Researcher: The target is an HTH LytTR-type domain-containing protein from Lachnospiraceae, and the site spans strands, loops and helices. The binder is a 75-residue minibinder.

Target: MDAILHKMNFAVKKKKFKFNEGEKEINIDNILYIESKLHKLQFYIMEDKIKIYNLYGTLNELENELKDFHFIRIHQSYLTNLKYIRSVKCYKVLLCNNQELLIPKARYKNVKDEFISYKGEL

Starting binder: GNNMTDEEKWNEVARLNDESFRLFMETPREYPGAAERLERALEKYEEKIMSAPDEEKIRLYREYMEELRRIRAEQ

Computed backbone of the complex, before any changes:
């Protein structure tokens, strides 16, 4: 029973975050990406329009919290939802909203390989 | 130069980010002027660190953490 309830929690895909703007329950599928600015994390959330919420934290901790979801650390400062990546080309991720995020040269092959693998699973 | 691999540099930058975060958040703010000094240190280093290549980030994080430790020591 506990394993079934645990999987149902992940299927619901919601998590509470204590943002500086207030405590909010976020559907993880709606997170476009998270940007780290020294000690602060900016969440870009897909709602009626893109909403930005902030909290103190590190991407290492957040990446671990979201390890069962399809996020990829494309940059020290970006944790990106694979669901919203349209393409990986020219050392950039192109997001569904036409926003581009830079990929360091050392990370590019790994990010591209993981994106191709993700697309093959769909 | 530094003989760290790209993976080692990535891991070290991430580790230093975690450590600097803990040091910043855990430094007491009860001493007069401590909060302002912590915020000034953050403002001094934020742009430098965020825009630097990984080898330079490592050096900058260590400088930043030294400043945070000095603020803590003055409590």
């Amino acid at each position: 029973m506990d394993a079934i309830l645990h999987k149902m929690n992940f299927a619901v895909k919601k998590k509470k975050f204590k943002f500086n703007e207030g405590e909010k329950e976020i559907n993880i599928d709606n997170i476009l990406y998270i940007e780290s600015k020294l000690h602060k994390l900016q969440f870009y959330i897909m709602e009626d329009k893109i909403k930005i919420y902030n909290l103190y934290g590190t991407l290492n901790e957040l990446e671990n919290e979201l390890k069962d979801f399809h996020f990829i650390r494309i940059h020290q400062s970006y944790l990106t939802n694979l669901k919203y990546i349209r393409s990986v080309k020219c050392y950039k991720v192109l997001l569904c909203n036409n926003q581009e995020l830079l990929i360091p040269k050392a990370r590019y092959k790994n990010v591209k390989d993981e994106f191709i693998s993700y697309k093959g699973e769909l | 130069g530094n003989n760290m691999t790209d993976e080692e540099k990535w891991n070290e930058v991430a580790r230093l980010n975690d450590e600097s975060f803990r040091l910043f958040m855990e430094t007491p703010r009860e001493y007069p002027g401590a909060a302002e000094r912590l915020e000034r240190a953050l403002e001094k280093y934020e742009e430098k660190i965020m825009s630097a290549p990984d080898e330079e980030k490592i050096r900058l994080y260590r400088e930043y953490m030294e400043e945070l430790r000095r603020i803590r020591a003055e409590q």

Modeller: All structures and binding outcomes here are computed, not measured. The binder's first helix runs along target His39, Tyr56 to Asn60, and Arg73 to Gln76, while its other helices surround target Leu38.

Researcher: Characterise the binding outcome of D6Q with Y64D.

Modeller: Greatly impaired binding is predicted. Position 6 leaves target Ala106. Asp64 keeps tyrosine's hydrogen bond to target His39 but loses its packing there and on Leu38. A carboxylate may suit that leucine poorly, though either mutation could be responsible.

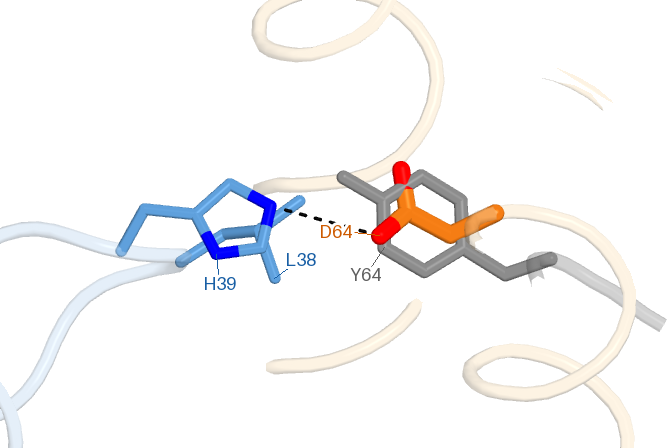
Y64D beside target Leu38 and His39, with the old side chain gray, the new orange and target residues blue. In every panel, a dashed line is a polar contact in that particular model; a bond that most other predictions lack is treated as absent in the text.

Researcher: Can I order D18K with S20K without worrying about losing binding?

Modeller: No, predicted binding drops sharply. Binder Asp18 hydrogen-bonds to target Thr58 and Asn60; lysine, unable to accept hydrogen bonds, reaches neither. Lys20 gains packing on target Leu38 and His39 and a bond to Leu38's backbone, apparently without compensating.

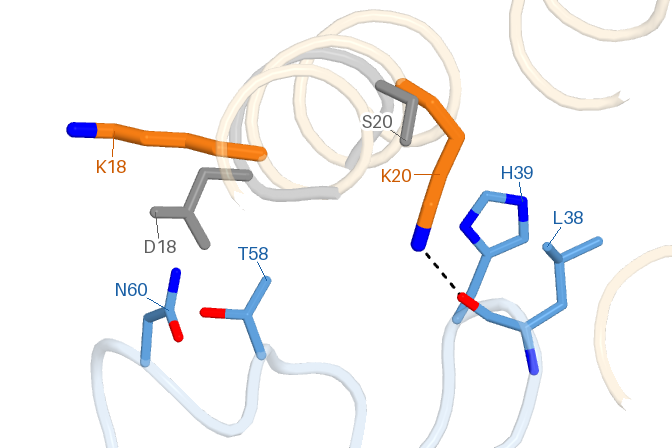
S20K and D18K with target Leu38, His39, Thr58 and Asn60.

Researcher: Any binding penalty from D6E, F21Y and F24H?

Modeller: Yes, a large predicted penalty. Glu6 and Tyr21 keep their predecessors' contacts, but His24 only grazes target His39, where phenylalanine packed. Binder Trp10 also loses its backbone hydrogen bond with target Gln76. The more polar rings may fit less well.

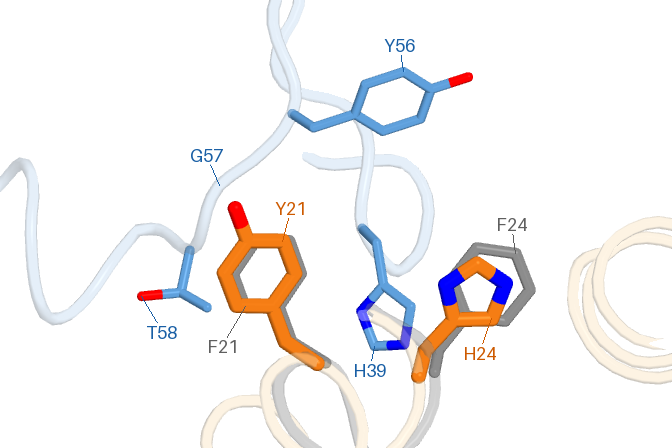
F21Y and F24H with target His39, Tyr56, Gly57 and Thr58.

Researcher: Characterise the outcome of W10Q with V13S.

Modeller: Predicted binding is severely impaired, and the binder cannot be placed reliably. In the running best, Trp10 lies against target Arg73, His75, Gln76 and Arg107, and Val13 against Gln76. Smaller polar replacements probably remove too much packing surface.

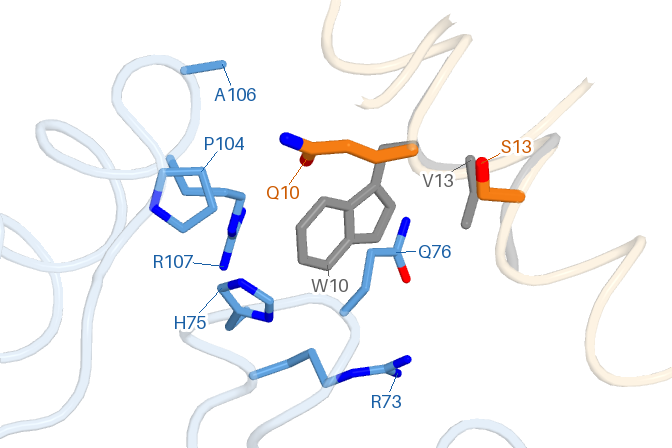
W10Q and V13S laid onto the earlier design's pose, near target Arg73, His75, Gln76 and Arg107.

Researcher: Can I safely order F24A with D54G?

Modeller: No, modelled binding falls steeply. Ala24 loses the ring's contact with target His39, and Gly54 loses aspartate's faint touch on target Gln76. Lost packing could matter, as could glycine's tendency to loosen a helix.

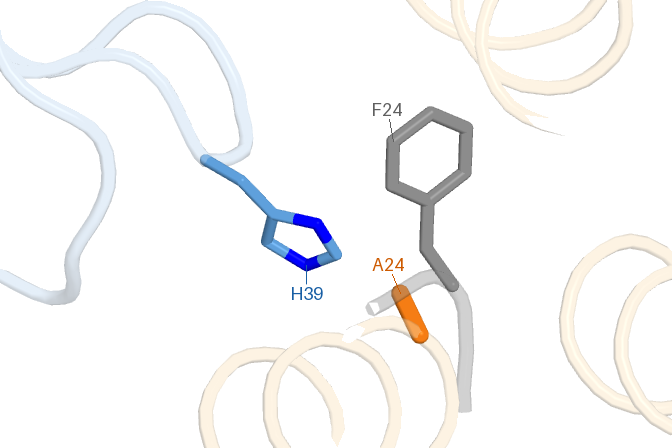
F24A beside target His39.

Researcher: Any penalty from R15K, F21K and Y61R?

Modeller: Yes, a heavy one is predicted. Lys21 forms a salt bridge with target Glu61 but gives up phenylalanine's packing on target Tyr56, and binder Asp18 now sits near Glu61's like charge. Arg61 mostly withdraws from target Leu38, and position 15 stops brushing target Asn60.

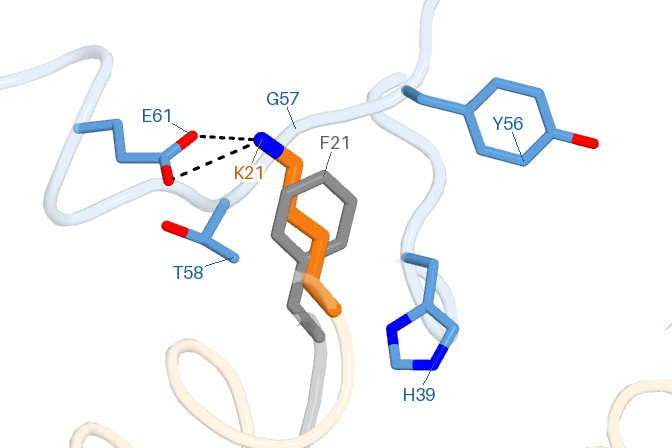
F21K with target His39, Tyr56, Gly57, Thr58 and Glu61.

Researcher: Characterise the outcome of F21V, M25E and Y61L.

Modeller: Predicted binding is much weaker, with no trustworthy placement. The original Phe21 covers target His39 and Tyr56 through Thr58, Met25 meets Tyr56, and binder Tyr61 meets target Leu38. Shrinking both rings while adding charge plausibly undermines this packing.

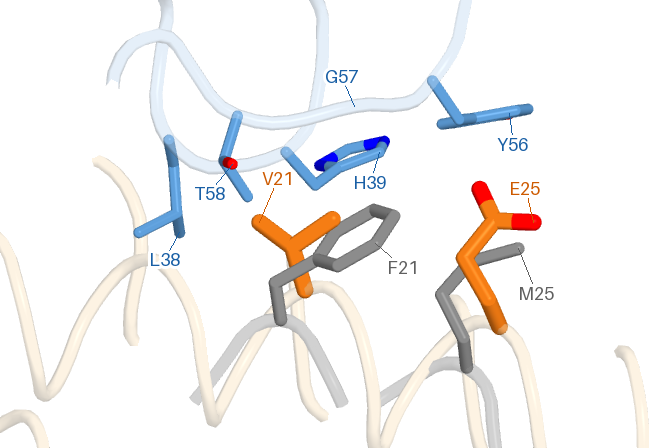
F21V and M25E with target Leu38, His39, Tyr56, Gly57 and Thr58.

Researcher: Can I order L42S with Y64L without losing binding?

Modeller: Yes, predicted binding holds steady. Ser42 largely releases target Leu38; Leu64 still packs there but loses target His39. New hydrogen bonds from binder Asn17 to Leu38's backbone and Ser20 to His39 may compensate.

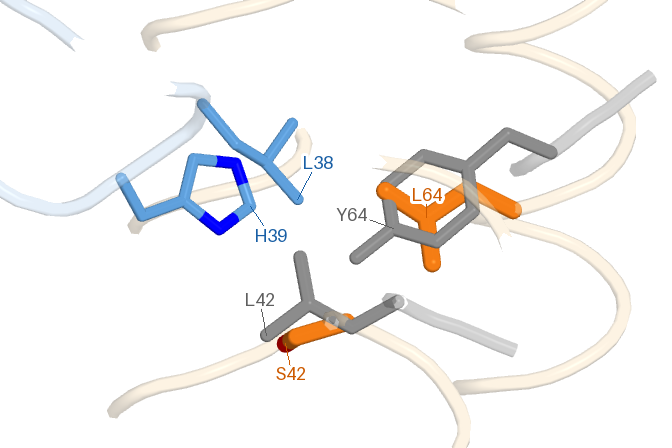
Y64L and L42S beside target Leu38 and His39.

Researcher: Any penalty from S20A with E46Q?

Modeller: None is predicted, and no bonus either. Ala20, like serine, only skims target His39. Gln46 keeps packing on target Leu38, and its amide can donate a hydrogen bond to target Lys37's backbone, which glutamate cannot.

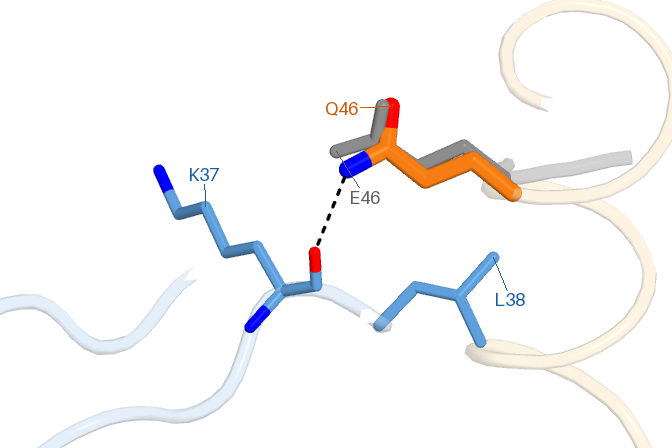
E46Q beside target Lys37 and Leu38.

Researcher: Characterise the outcome of L42A, I49M and Y64I.

Modeller: Essentially unchanged binding is predicted. Positions 42 and 64 loosen their hold on target Leu38, the latter also on His39, while 49 stays marginal. Binder Asn17 and Ser20 again gain hydrogen bonds. The original Leu42 and Tyr64 appear replaceable.

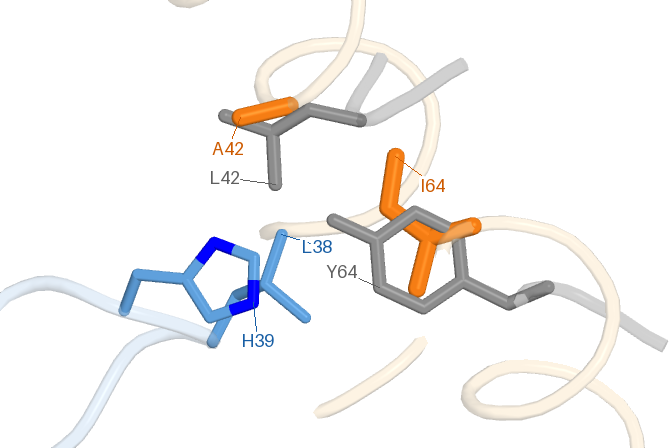
Y64I and L42A beside target Leu38 and His39.

Researcher: Can I safely order F24P with L42H?

Modeller: No, predicted binding drops. His42 preserves packing on target Leu38, but Pro24 and binder Tyr64 both lose target His39. Proline lacks the backbone hydrogen a helix needs, so it may distort the first helix.

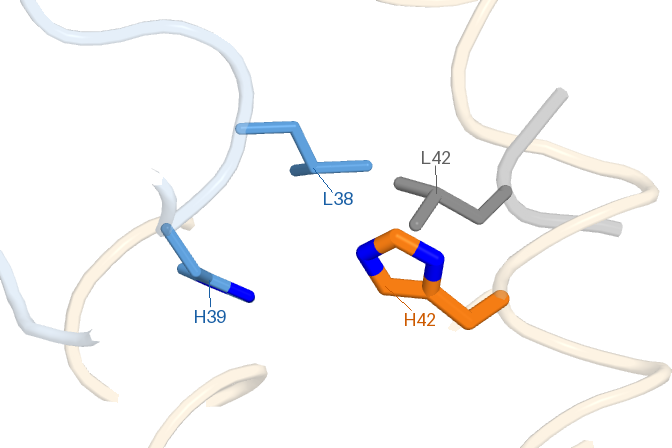
L42H beside target Leu38 and His39.

Researcher: Any penalty from F21T, L42F and E46Q?

Modeller: Neither penalty nor bonus is predicted. Thr21 loses target Tyr56 but retains its other neighbours and hydrogen-bonds to target His39. Phe42 packs on His39 as well as Leu38, Gln46 bonds to target Lys37's backbone, and binder Phe24 reaches Tyr56. Together these may replace the missing ring.

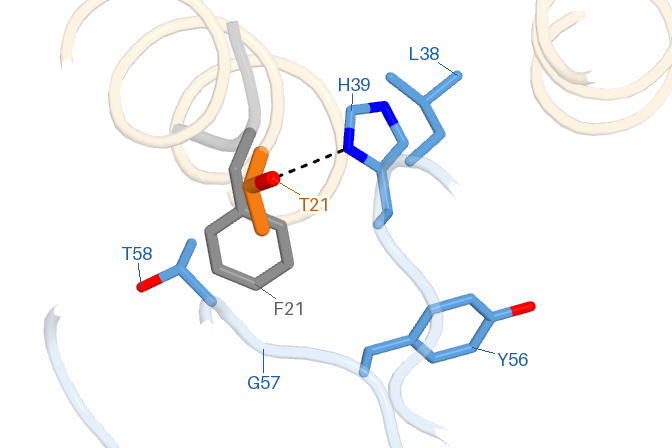
F21T with target Leu38, His39, Tyr56, Gly57 and Thr58.

Researcher: Characterise the outcome of D18Y with L42N.

Modeller: Impaired binding is predicted. Tyr18 rests against target Glu61, abandoning aspartate's hydrogen bonds to Thr58 and Asn60. Asn42 still packs on target Leu38, making those lost bonds the likelier cause.

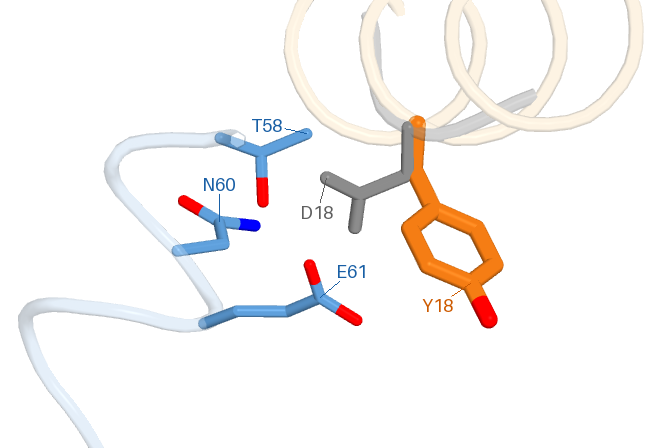
D18Y with target Thr58, Asn60 and Glu61.

Researcher: Can I safely order F21Y, E46W and Y64L?

Modeller: No, a large drop is predicted. Tyr21 retains phenylalanine's packing and adds a backbone hydrogen bond with target His39. Trp46 touches target Lys37 besides Leu38, while Leu64 loses contact altogether. Both Tyr21 designs fare badly, but the contacts don't clearly explain why.

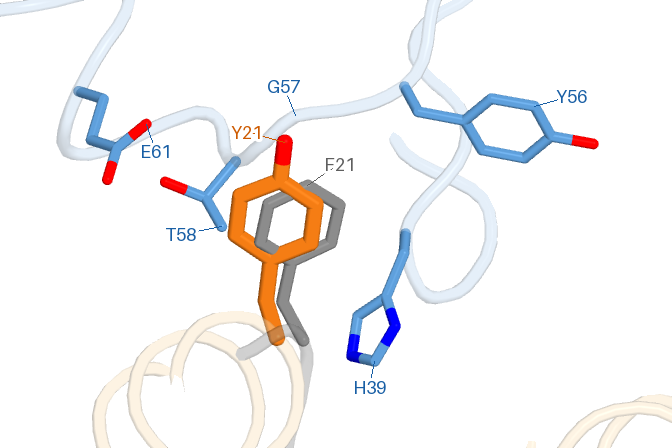
F21Y with target His39, Tyr56, Gly57, Thr58 and Glu61.

Researcher: Any penalty from A14L with D54E?

Modeller: None; it's a predicted bonus. Ala14 offered a backbone hydrogen bond with target Asn60, whereas the larger leucine packs on target Arg73 and Gln76. Glu54, one carbon longer than aspartate, turns a faint touch on Gln76 into a hydrogen bond. Extra reach may help at either position. Both mutations carry forward as the running best.

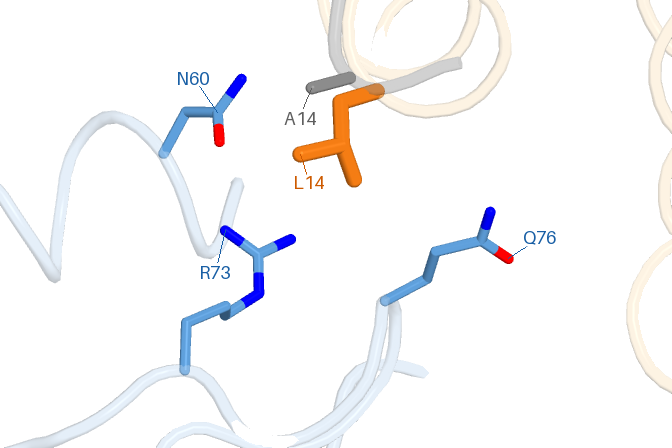
A14L with target Asn60, Arg73 and Gln76.

Researcher: Characterise the outcome of adding L42Q, E46S and K48L.

Modeller: Improved binding is predicted over that running best. Gln42 keeps leucine's packing on target Leu38 and His39 and adds a hydrogen bond to target Lys37's backbone. Ser46 still meets Leu38, and position 48 stays out of contact. Binder Trp10 gains target Pro104, and binder Glu39 bonds to target Tyr56. No mutation can be credited alone, and all three carry forward.

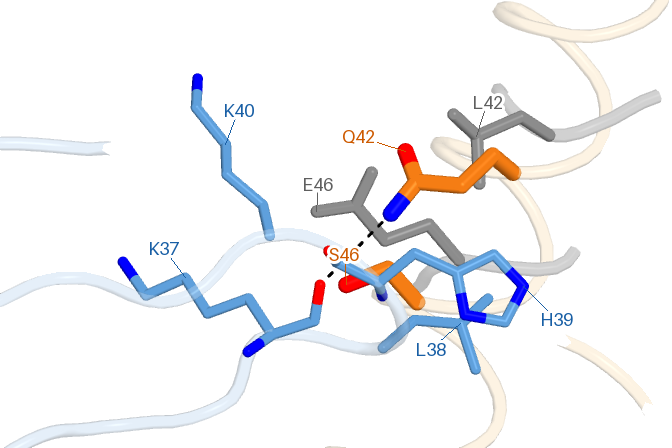
L42Q and E46S with target Lys37, Leu38, His39 and Lys40.

Researcher: Which design is best overall?

Modeller: This last one, combining A14L, L42Q, E46S, K48L and D54E. It is predicted to bind better than the start, with a confidently modelled interface.

Final binder: GNNMTDEEKWNEVLRLNDESFRLFMETPREYPGAAERLERAQEKYSELIMSAPEEEKIRLYREYMEELRRIRAEQ

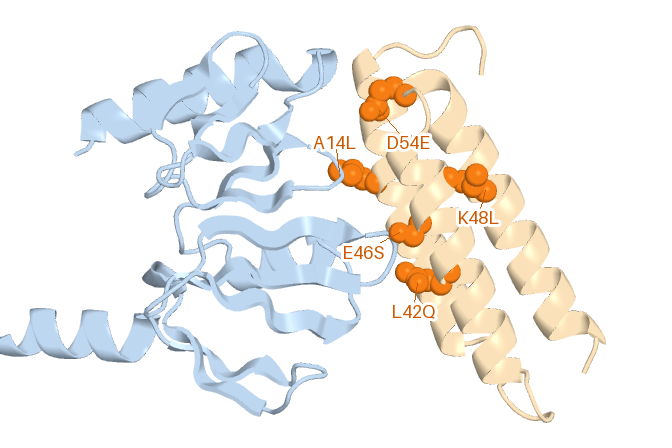
The final complex, target pale blue and binder pale orange, with side chains differing from the start as orange spheres.

Researcher: What does this target want from a binder?

Modeller: The predictions favor a first helix that carries the interface. That means broad Trp10 and nonpolar Val13 and Leu14 against the target's Arg73 to Gln76 patch, and a short hydrogen-bond acceptor, Asp18, for target Thr58 and Asn60. Phe21 and Phe24 suit target His39 and Tyr56, although Thr21 is tolerated alongside other changes.

Around target Leu38 there is more freedom. Position 42 accepts varied side chains, with glutamine offering both packing and a hydrogen bond, and position 64 can take tyrosine, leucine or isoleucine. Glu54 belongs to an improving pair, though its bond to target Gln76 is not among the final design's contacts.

The predictions disfavor small polar residues at 10 and 13, replacing Asp18 or Phe24, tyrosine, lysine or valine at 21, and aspartate at 64. Each warning comes from combined mutations, so individual blame remains uncertain.